The target is a T9SS type A sorting domain-containing protein from Flammeovirga, possibly just one domain of it. Its binding site combines strands and loops, with hydrophobic side chains among many basic ones.

Target sequence: MLLKKIKRSKKKNTSQNKWMVYPTLVYDITKIHTPLPTDKFSICIKCINDKIIFESEGCGITDINMSKFDKGIYNIYIHYKGGQYYSRVLKR

Starting antibody Fv: VH: QVQLVQSGAEVKKPGASVKVSCKASGYTFTSYAISWVRQAPGQGLEWMGVINSDNGTDYAQKLQGRVTMTTDTSTSTAYMELRSLRSDDTAVYYCARLSKIGFDVWGQGTTVTVSS VL: DIQMTQSPSSLSASVGDRVTITCRASEDIHAILSWYQQKPGKAPKLLIYAADDLETGVPSRFSGSGSGTDFTLTISSLQPEDFATYYCQQLQDNFTFGQGTKLEIK

In silico complex, binder last:
């Protein structure tokens, strides 16, 4: 099921479970922040118009290089054991 | 040229339904979502919802339960249906293409008048 | 839903004036904000996206600024064709619009 139902890119959700995507204003690199350095996840990045443009996997705090992405608004979906996390970012 | 062309004006009675079409041309229809926006006479723009190419939808909370958005990819056409019409649903209804930067292409608008 | 509040609701200005329209979001939208121009009887037109990036074909007298919750649209030297209503729109969570600012040319 799509992450829209649990999209909490704001303070309440991110501060409790410590999953974050930061910065959300991205020139080159954004980071996936995990609660534990051993946390594994998969990531799917879609344009705001819902086209998938990037898929990958990571463990612990992971850099996502967006330097080659076109300017625009992107949805970042993160799937991990026990849950999902969603953030919207602006690529400049 | 990228273009969205909408169906013609509608006059409806309260309690009826209306279905507005939005035909896209000049781009790959399945690569962009379509959003619907309405504007009551003399009022501002009100976002109604969005439908992506896989028919996933997200509706404005105010309209949840009364609105249905669909697409027909074979004709590159998006549809918005609003049910249980009231007089305050009188508005111009716009479709707009959602690009990675926002609503970059708009239809010409469809006037829907709800009167008894 | 994120509420967008524009100020002022209307203003009058002369050709050549510098005008500023403001938009406030009810919560942090970072820089995910667009500005639209709408002339009477016509569909809105995208002017600015990402708070400060001009859409193709938009005159350079238009500029945007801001981040977080407070944003501005500036027209540096008002022209007669700039008579219109201006809307901000957040795209952070859904796609809600401000209530609009009507700009009248004296």
């Amino acid at each position: 099921m799509l992450l829209k139902k649990i999209k909490r890119s704001k303070k309440k959700n991110t501060s409790q479970n410590k999953w974050m995507v930061y910065p959300t204003l991205v020139y080159d690199i954004t980071k996936i922040h995990t609660p534990l350095p051993t946390d594994k996840f998969s990531i799917c990045i879609k344009c705001i118009n819902d086209k998938i443009i990037f898929e990958s996997e990571g463990c612990g705090i992971t850099d996502i290089n967006m330097s080659k992405f076109d300017k625009g608004i992107y949805n970042i979906y993160i799937h991990y054991k026990g849950g999902q996390y969603y953030s919207r970012v602006l690529k400049r | 040229q990228v273009q969205l062309v909408q169906s013609g004006a509608e006059v409806k009675k309260p309690g009826a339904s209306v279905k507005v079409s939005c035909k896209a041309s000049g781009y790959t229809f399945t690569s962009y979502a379509i959003s619907w926006v309405r504007q009551a006479p003399g009022q501002g723009l009100e976002w109604m919802g969005v439908i992506n190419s896989d028919n996933g939808t997200d509706y404005a909370q105010k309209l949840q339960g009364r609105v249905t958005m669909t697409t027909d990819t074979s004709t590159s056409t998006a549809y918005m249906e609003l049910r249980s019409l009231r007089s305050d649903d009188t508005a111009v209804y716009y479709c707009a293409r959602l690009s990675k930067i926002g609503f970059d292409v708009w239809g010409q608008g469809t006037t829907v008048t709800v009167s008894s | 839903d994120i509420q967008m509040t524009q100020s002022p609701s209307s203003l009058s200005a002369s050709v050549g004036d510098r005008v500023t329209i403001t938009c406030r979001a009810s919560e942090d939208i970072h820089a995910i904000l667009s500005w639209y121009q709408q002339k009477p009887g016509k569909a809105p037109k995208l002017l600015i996206y990402a708070a400060d990036d001009l859409e193709t074909g938009v005159p350079s007298r238009f500029s945007g600024s801001g981040s977080g919750t407070d944003f501005t649209l500036t027209i540096s030297s008002l022209q007669p064709e700039d008579f219109a209503t201006y809307y901000c729109q957040q795209l952070q969570d859904n796609f809600t619009f401000g209530q609009g600012t009507k700009l009248e040319i004296k």

H: marks heavy-chain residues and L: light-chain residues; target residues have no prefix. Numbering runs sequentially along each chain. All structures and binding outcomes here are computed predictions, with no affinity measurements behind them.

At first, the heavy chain meets I48, N49, D50 and I73, while the light chain reaches T24, I48, K71, I73, R88, L90 and R92. Each design is compared with the reference, the best so far, initially the starting Fv.

Design 1. H:Y32 grazes N49, H:K100 pairs backbone to backbone with I73, and L:D53 forms a salt bridge with K71. What do H:Y32D/H:K100L/L:D53G do to complex formation?

Result: It is predicted to be disfavoured, with no reliable pose. Losing the K71 bridge may contribute, but the changes cannot be separated.

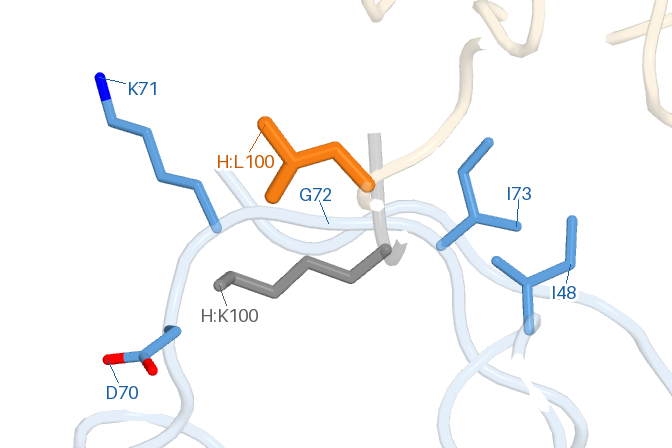
H:K100L, overlaid on the earlier pose near target K71, G72 and I73, with the old side chain gray, the new one orange and target residues blue. Here and below, any dashes link polar atoms that lie close in one sampled model; some don't hold up in repeat predictions, and the text doesn't count them.

Design 2. L:A50, in CDR-L2, rests against L90 and hydrogen-bonds to R92 through its backbone. Is binding worse or better with L:A50W?

Result: Predicted to be worse, and the pose is uncertain. Perhaps the large indole ring is hard to accommodate with these neighbours in this arrangement.

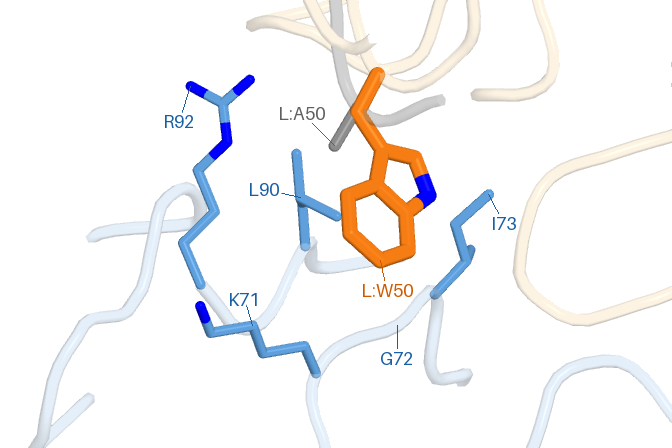
L:A50W beside target K71, I73, L90 and R92.

Design 3. H:L98 packs against I48, and L:D52 pairs with R92. Would you expect H:L98N/L:D52Y to help engagement?

Result: No, predicted engagement is about the same, so the reference stays. H:N98 hydrogen-bonds to I48's backbone, while L:Y52 hydrogen-bonds to R92 and lies against it. H:A33 and H:D54 gain contacts as H:S31 and L:F95 lose theirs; the exchanges may cancel.

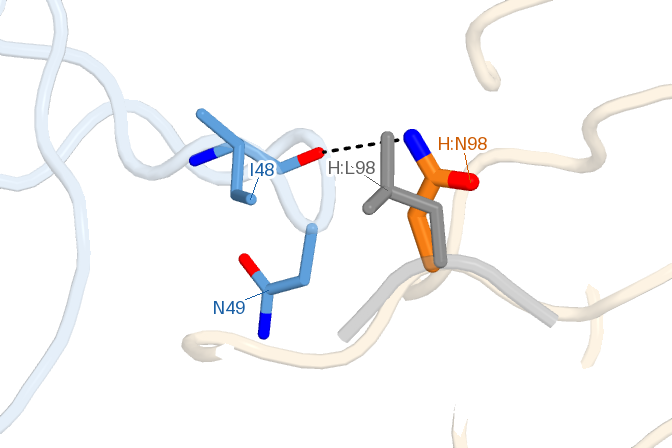
H:L98N beside target I48 and N49.

Design 4. H:D58 has no steady contact, and H:K100 holds I73 through its backbone. How do H:D58N/H:K100Y change affinity?

Result: They are predicted to lower it, leaving no dependable pose. Tyrosine might fit poorly in this part of CDR-H3, though it is not tested alone.

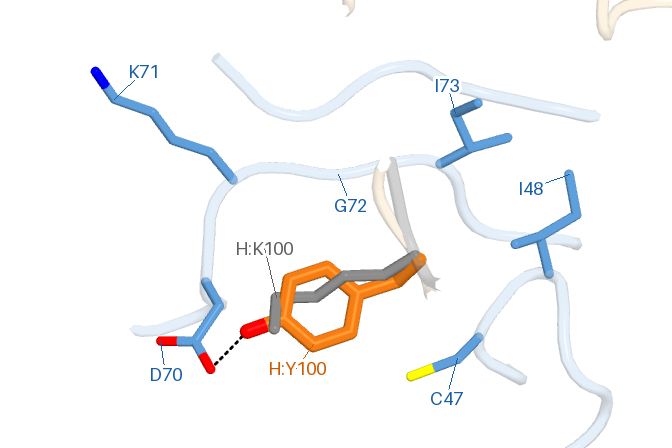
H:K100Y near target I48, D70, K71 and I73.

Design 5. L:H30, in CDR-L1, touches T24 and hydrogen-bonds to it. Describe the change in predicted affinity with L:H30N.

Result: Predicted affinity rises, and this becomes the reference. L:N30 hydrogen-bonds to T24's backbone, which a compact amide may reach more comfortably than a ring.

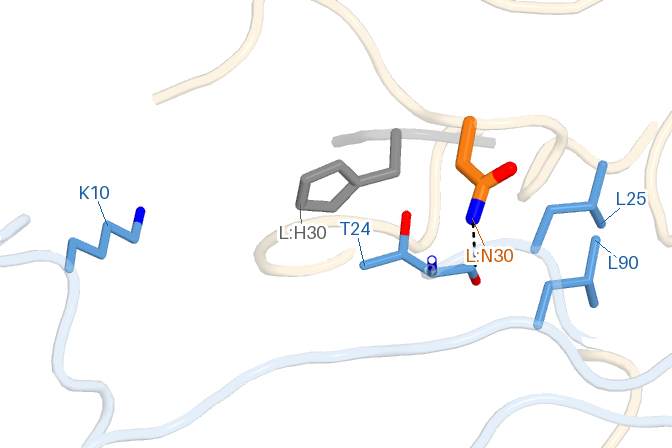
L:H30N beside target T24 and L25.

Design 6. H:L98 contacts I48, L:N30 bonds to T24's backbone, and L:D93 now forms a salt bridge with R8. Is H:L98I/L:N30Y/L:D93N a stronger binder?

Result: No, it is predicted to be much weaker, without a trustworthy pose. Replacing the helpful amide is a plausible cause, but altered branching beside I48 or the lost charge could also matter.

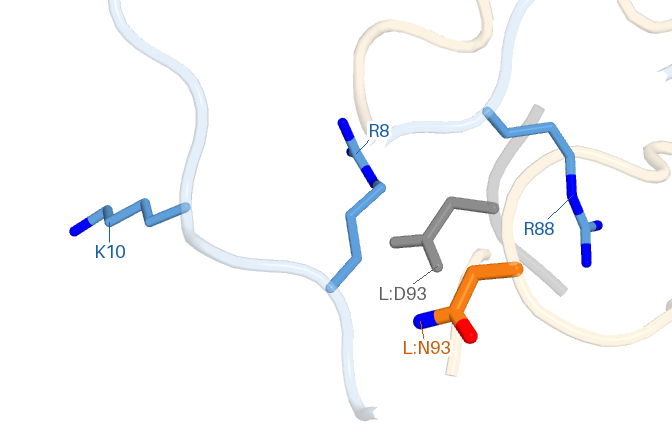
L:D93N near target R8, K10 and R88.

Design 7. L:D52 forms a salt bridge with R92, and L:Q92's backbone bonds to R88. Predict the effect of L:D52W/L:Q92D on complex formation.

Result: The prediction is unfavourable and the pose unresolved. Design 3 tolerates tyrosine at L:52, so losing that charge seems an incomplete explanation; either new side chain could be responsible.

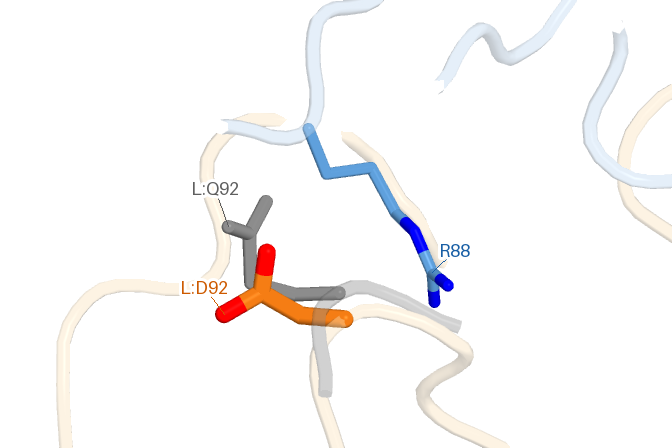
L:Q92D, overlaid on the earlier pose beside target R88.

Design 8. H:Y32 now packs against N49, while L:I32 nestles among I73, R88 and L90. Is binding worse or better with H:Y32W/L:I32M?

Result: Much worse in the prediction, with no settled pose. Flexible methionine may fill this patch less well than branched isoleucine, or tryptophan may crowd N49.

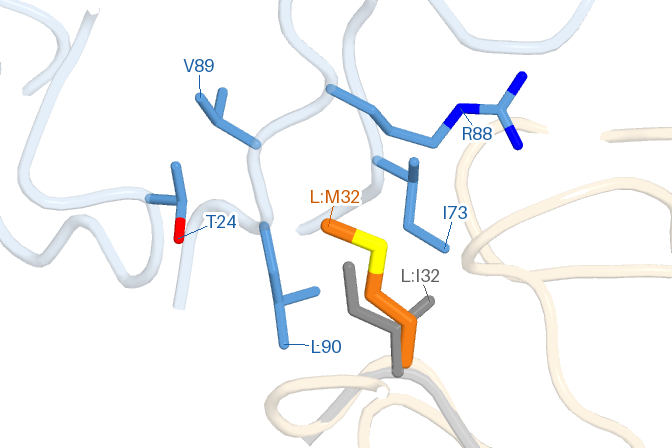
L:I32M among target I73, R88 and L90.

Design 9. H:S31, in CDR-H1, bonds to N49 through its backbone, and H:D58 now lies against R8 in a salt bridge. Should H:S31D/H:D58N help engagement?

Result: Yes, they are predicted to help, and both carry forward. H:D31 keeps the N49 bond and adds packing and a salt bridge with K51, while H:K100 gains contact with C47. H:N58 lets go of R8, as does L:D93, and H:Y32 loses its packing on N49. The K51 pairing plausibly outweighs these losses, although neither change is isolated.

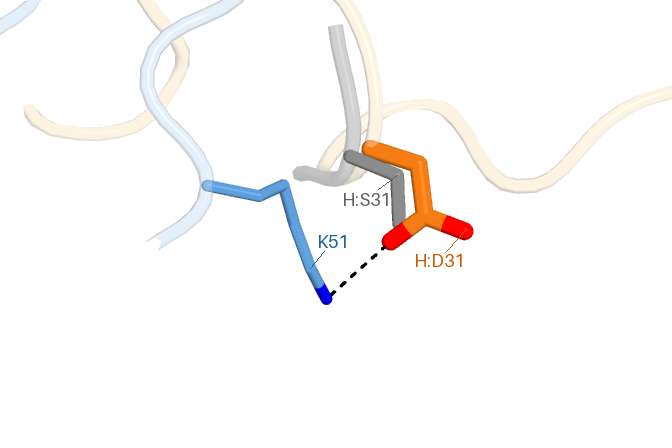
H:S31D beside target K51.

Design 10. H:S99, in CDR-H3, only brushes I48 and N49. How does H:S99H change affinity?

Result: It is predicted to lower it sharply, and no convincing pose emerges. The sparse contacts do not explain this; the loop may need a small residue here.

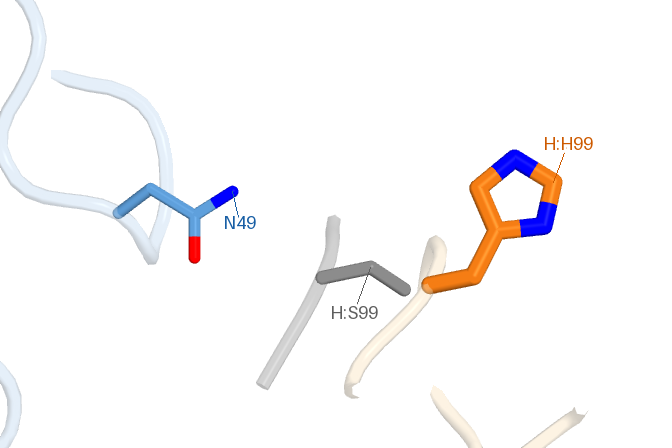
H:S99H near target N49.

Design 11. H:K100 now touches C47 and forms a salt bridge with D70, alongside its backbone pairing with I73. What happens to predicted affinity with H:K100L?

Result: It holds roughly steady, and lysine stays. Leucine keeps the backbone pairing and packs against C47, D70, K71, G72 and Y74, perhaps offsetting the lost bridge and L:N30's lost bond to T24. This suggests leucine alone does not explain design 1.

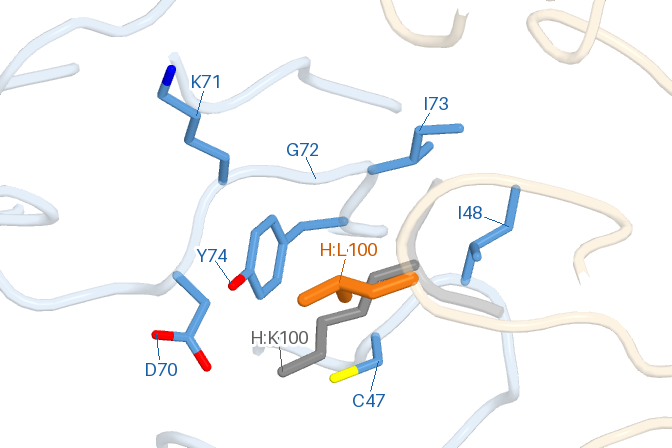
H:K100L among target C47, D70, K71, G72, I73 and Y74.

Design 12. L:F95, in CDR-L3, packs against I48. Is L:F95Y a stronger binder?

Result: Yes, it is predicted to be stronger and becomes the reference. The ring stays on I48, and the added hydroxyl probably supplies the new hydrogen bond to R88. That gain appears to outweigh H:K100 losing touch with C47.

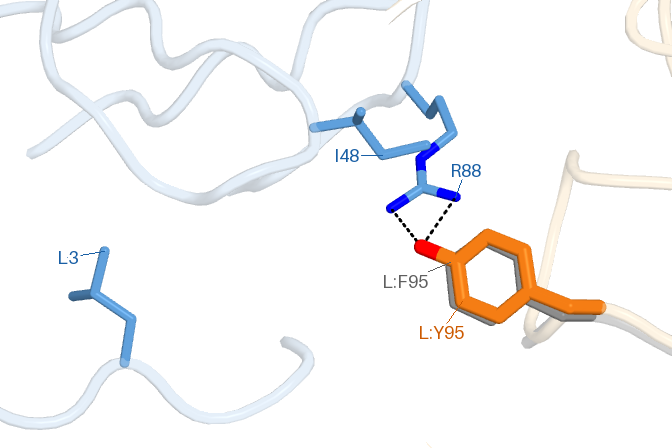
L:F95Y beside target I48 and R88.

Design 13. H:S99 makes only glancing contact with I48. What does H:S99R do to complex formation?

Result: It is predicted to be strongly disfavoured, with no reliable pose. Histidine and arginine differ chemically but both exceed serine in size, suggesting limited room or a disturbed loop.

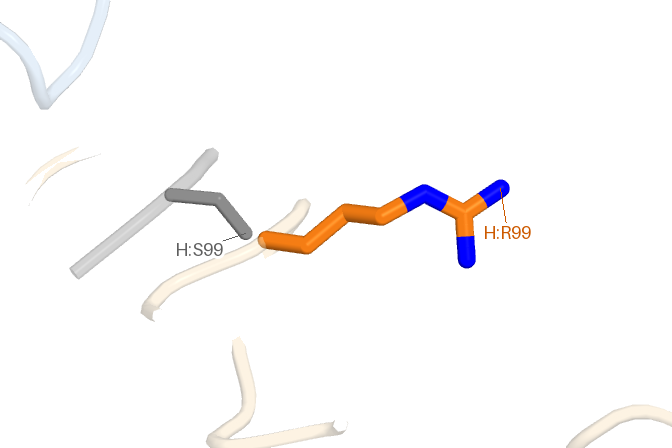
H:S99R, with no target residue near enough to draw.

Design 14. H:K100 now lies against D70 and G72, still pairing with I73. Is binding worse or better with H:K100N?

Result: Neither; it is predicted to be about unchanged, so the reference stands. Asparagine keeps the pairing, touches C47 and hydrogen-bonds to the backbones of I48 and I73. As with leucine, positive charge seems dispensable here.

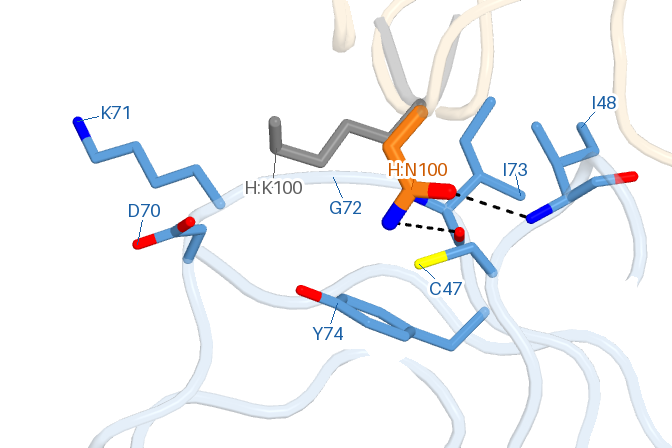
H:K100N near target C47, I48 and I73.

Design 15. H:G56, in CDR-H2, has no steady contact; H:K100 meets D70, G72 and I73; L:A50 meets L90 and R92. Would you expect H:G56T/H:K100N/L:A50W to help engagement?

Result: Yes, the prediction improves, and all are kept. The pose shifts. H:T56 packs against K5, while H:N100 touches G72 and bonds to K71's backbone instead of I73's. L:W50 spreads across K71, G72, I73 and L90, retaining its backbone bond to R92. H:S53 gains a bond to N49's backbone, and L:D53 loses its K71 bridge.

Tryptophan alone is unfavourable in design 2, and asparagine alone is neutral in design 14. The shorter H:100 side chain or the shifted pose may make room for the ring, but threonine and the earlier changes could also contribute.

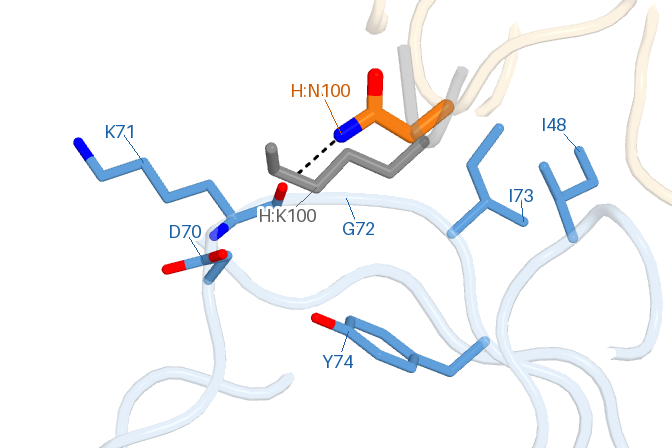
H:K100N near target K71, G72 and I73.

Design 15 is the best overall, with a confidently modelled interface and far better predicted binding than the start. It carries H:S31D/H:G56T/H:D58N/H:K100N and L:H30N/L:A50W/L:F95Y.

Final sequence: VH: QVQLVQSGAEVKKPGASVKVSCKASGYTFTDYAISWVRQAPGQGLEWMGVINSDNTTNYAQKLQGRVTMTTDTSTSTAYMELRSLRSDDTAVYYCARLSNIGFDVWGQGTTVTVSS VL: DIQMTQSPSSLSASVGDRVTITCRASEDINAILSWYQQKPGKAPKLLIYWADDLETGVPSRFSGSGSGTDFTLTISSLQPEDFATYYCQQLQDNYTFGQGTKLEIK

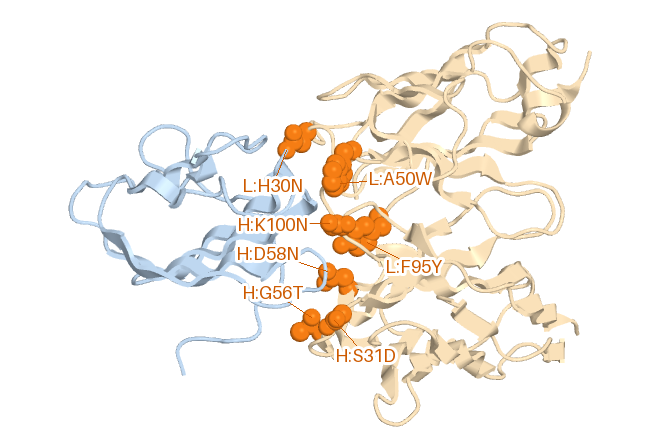
The whole final complex, with the target pale blue, the binder pale orange and side chains differing from the start as orange spheres.

The predictions favour hydrophobic cover for I48, I73 and L90, supplied by H:L98, L:I32 and, in the right surroundings, L:W50. Around it they favour well-placed hydrogen bonds: L:N30 to T24's backbone, L:Y95 to R88, and the binder's own backbone to N49, R88 and R92. Acidic side chains suit the basic rim, with H:D31 facing K51, L:D52 facing R92 and L:E27 facing K10, though some salt bridges are lost as designs improve. H:100 accepts lysine, leucine or asparagine, the last accompanying L:W50 in the best design.

The predictions argue against enlarging H:S99 or adding L:W50 to the starting Fv alone. Replacing H:Y32, L:I32 or L:Q92 also calls for caution, although those changes appear only in combinations.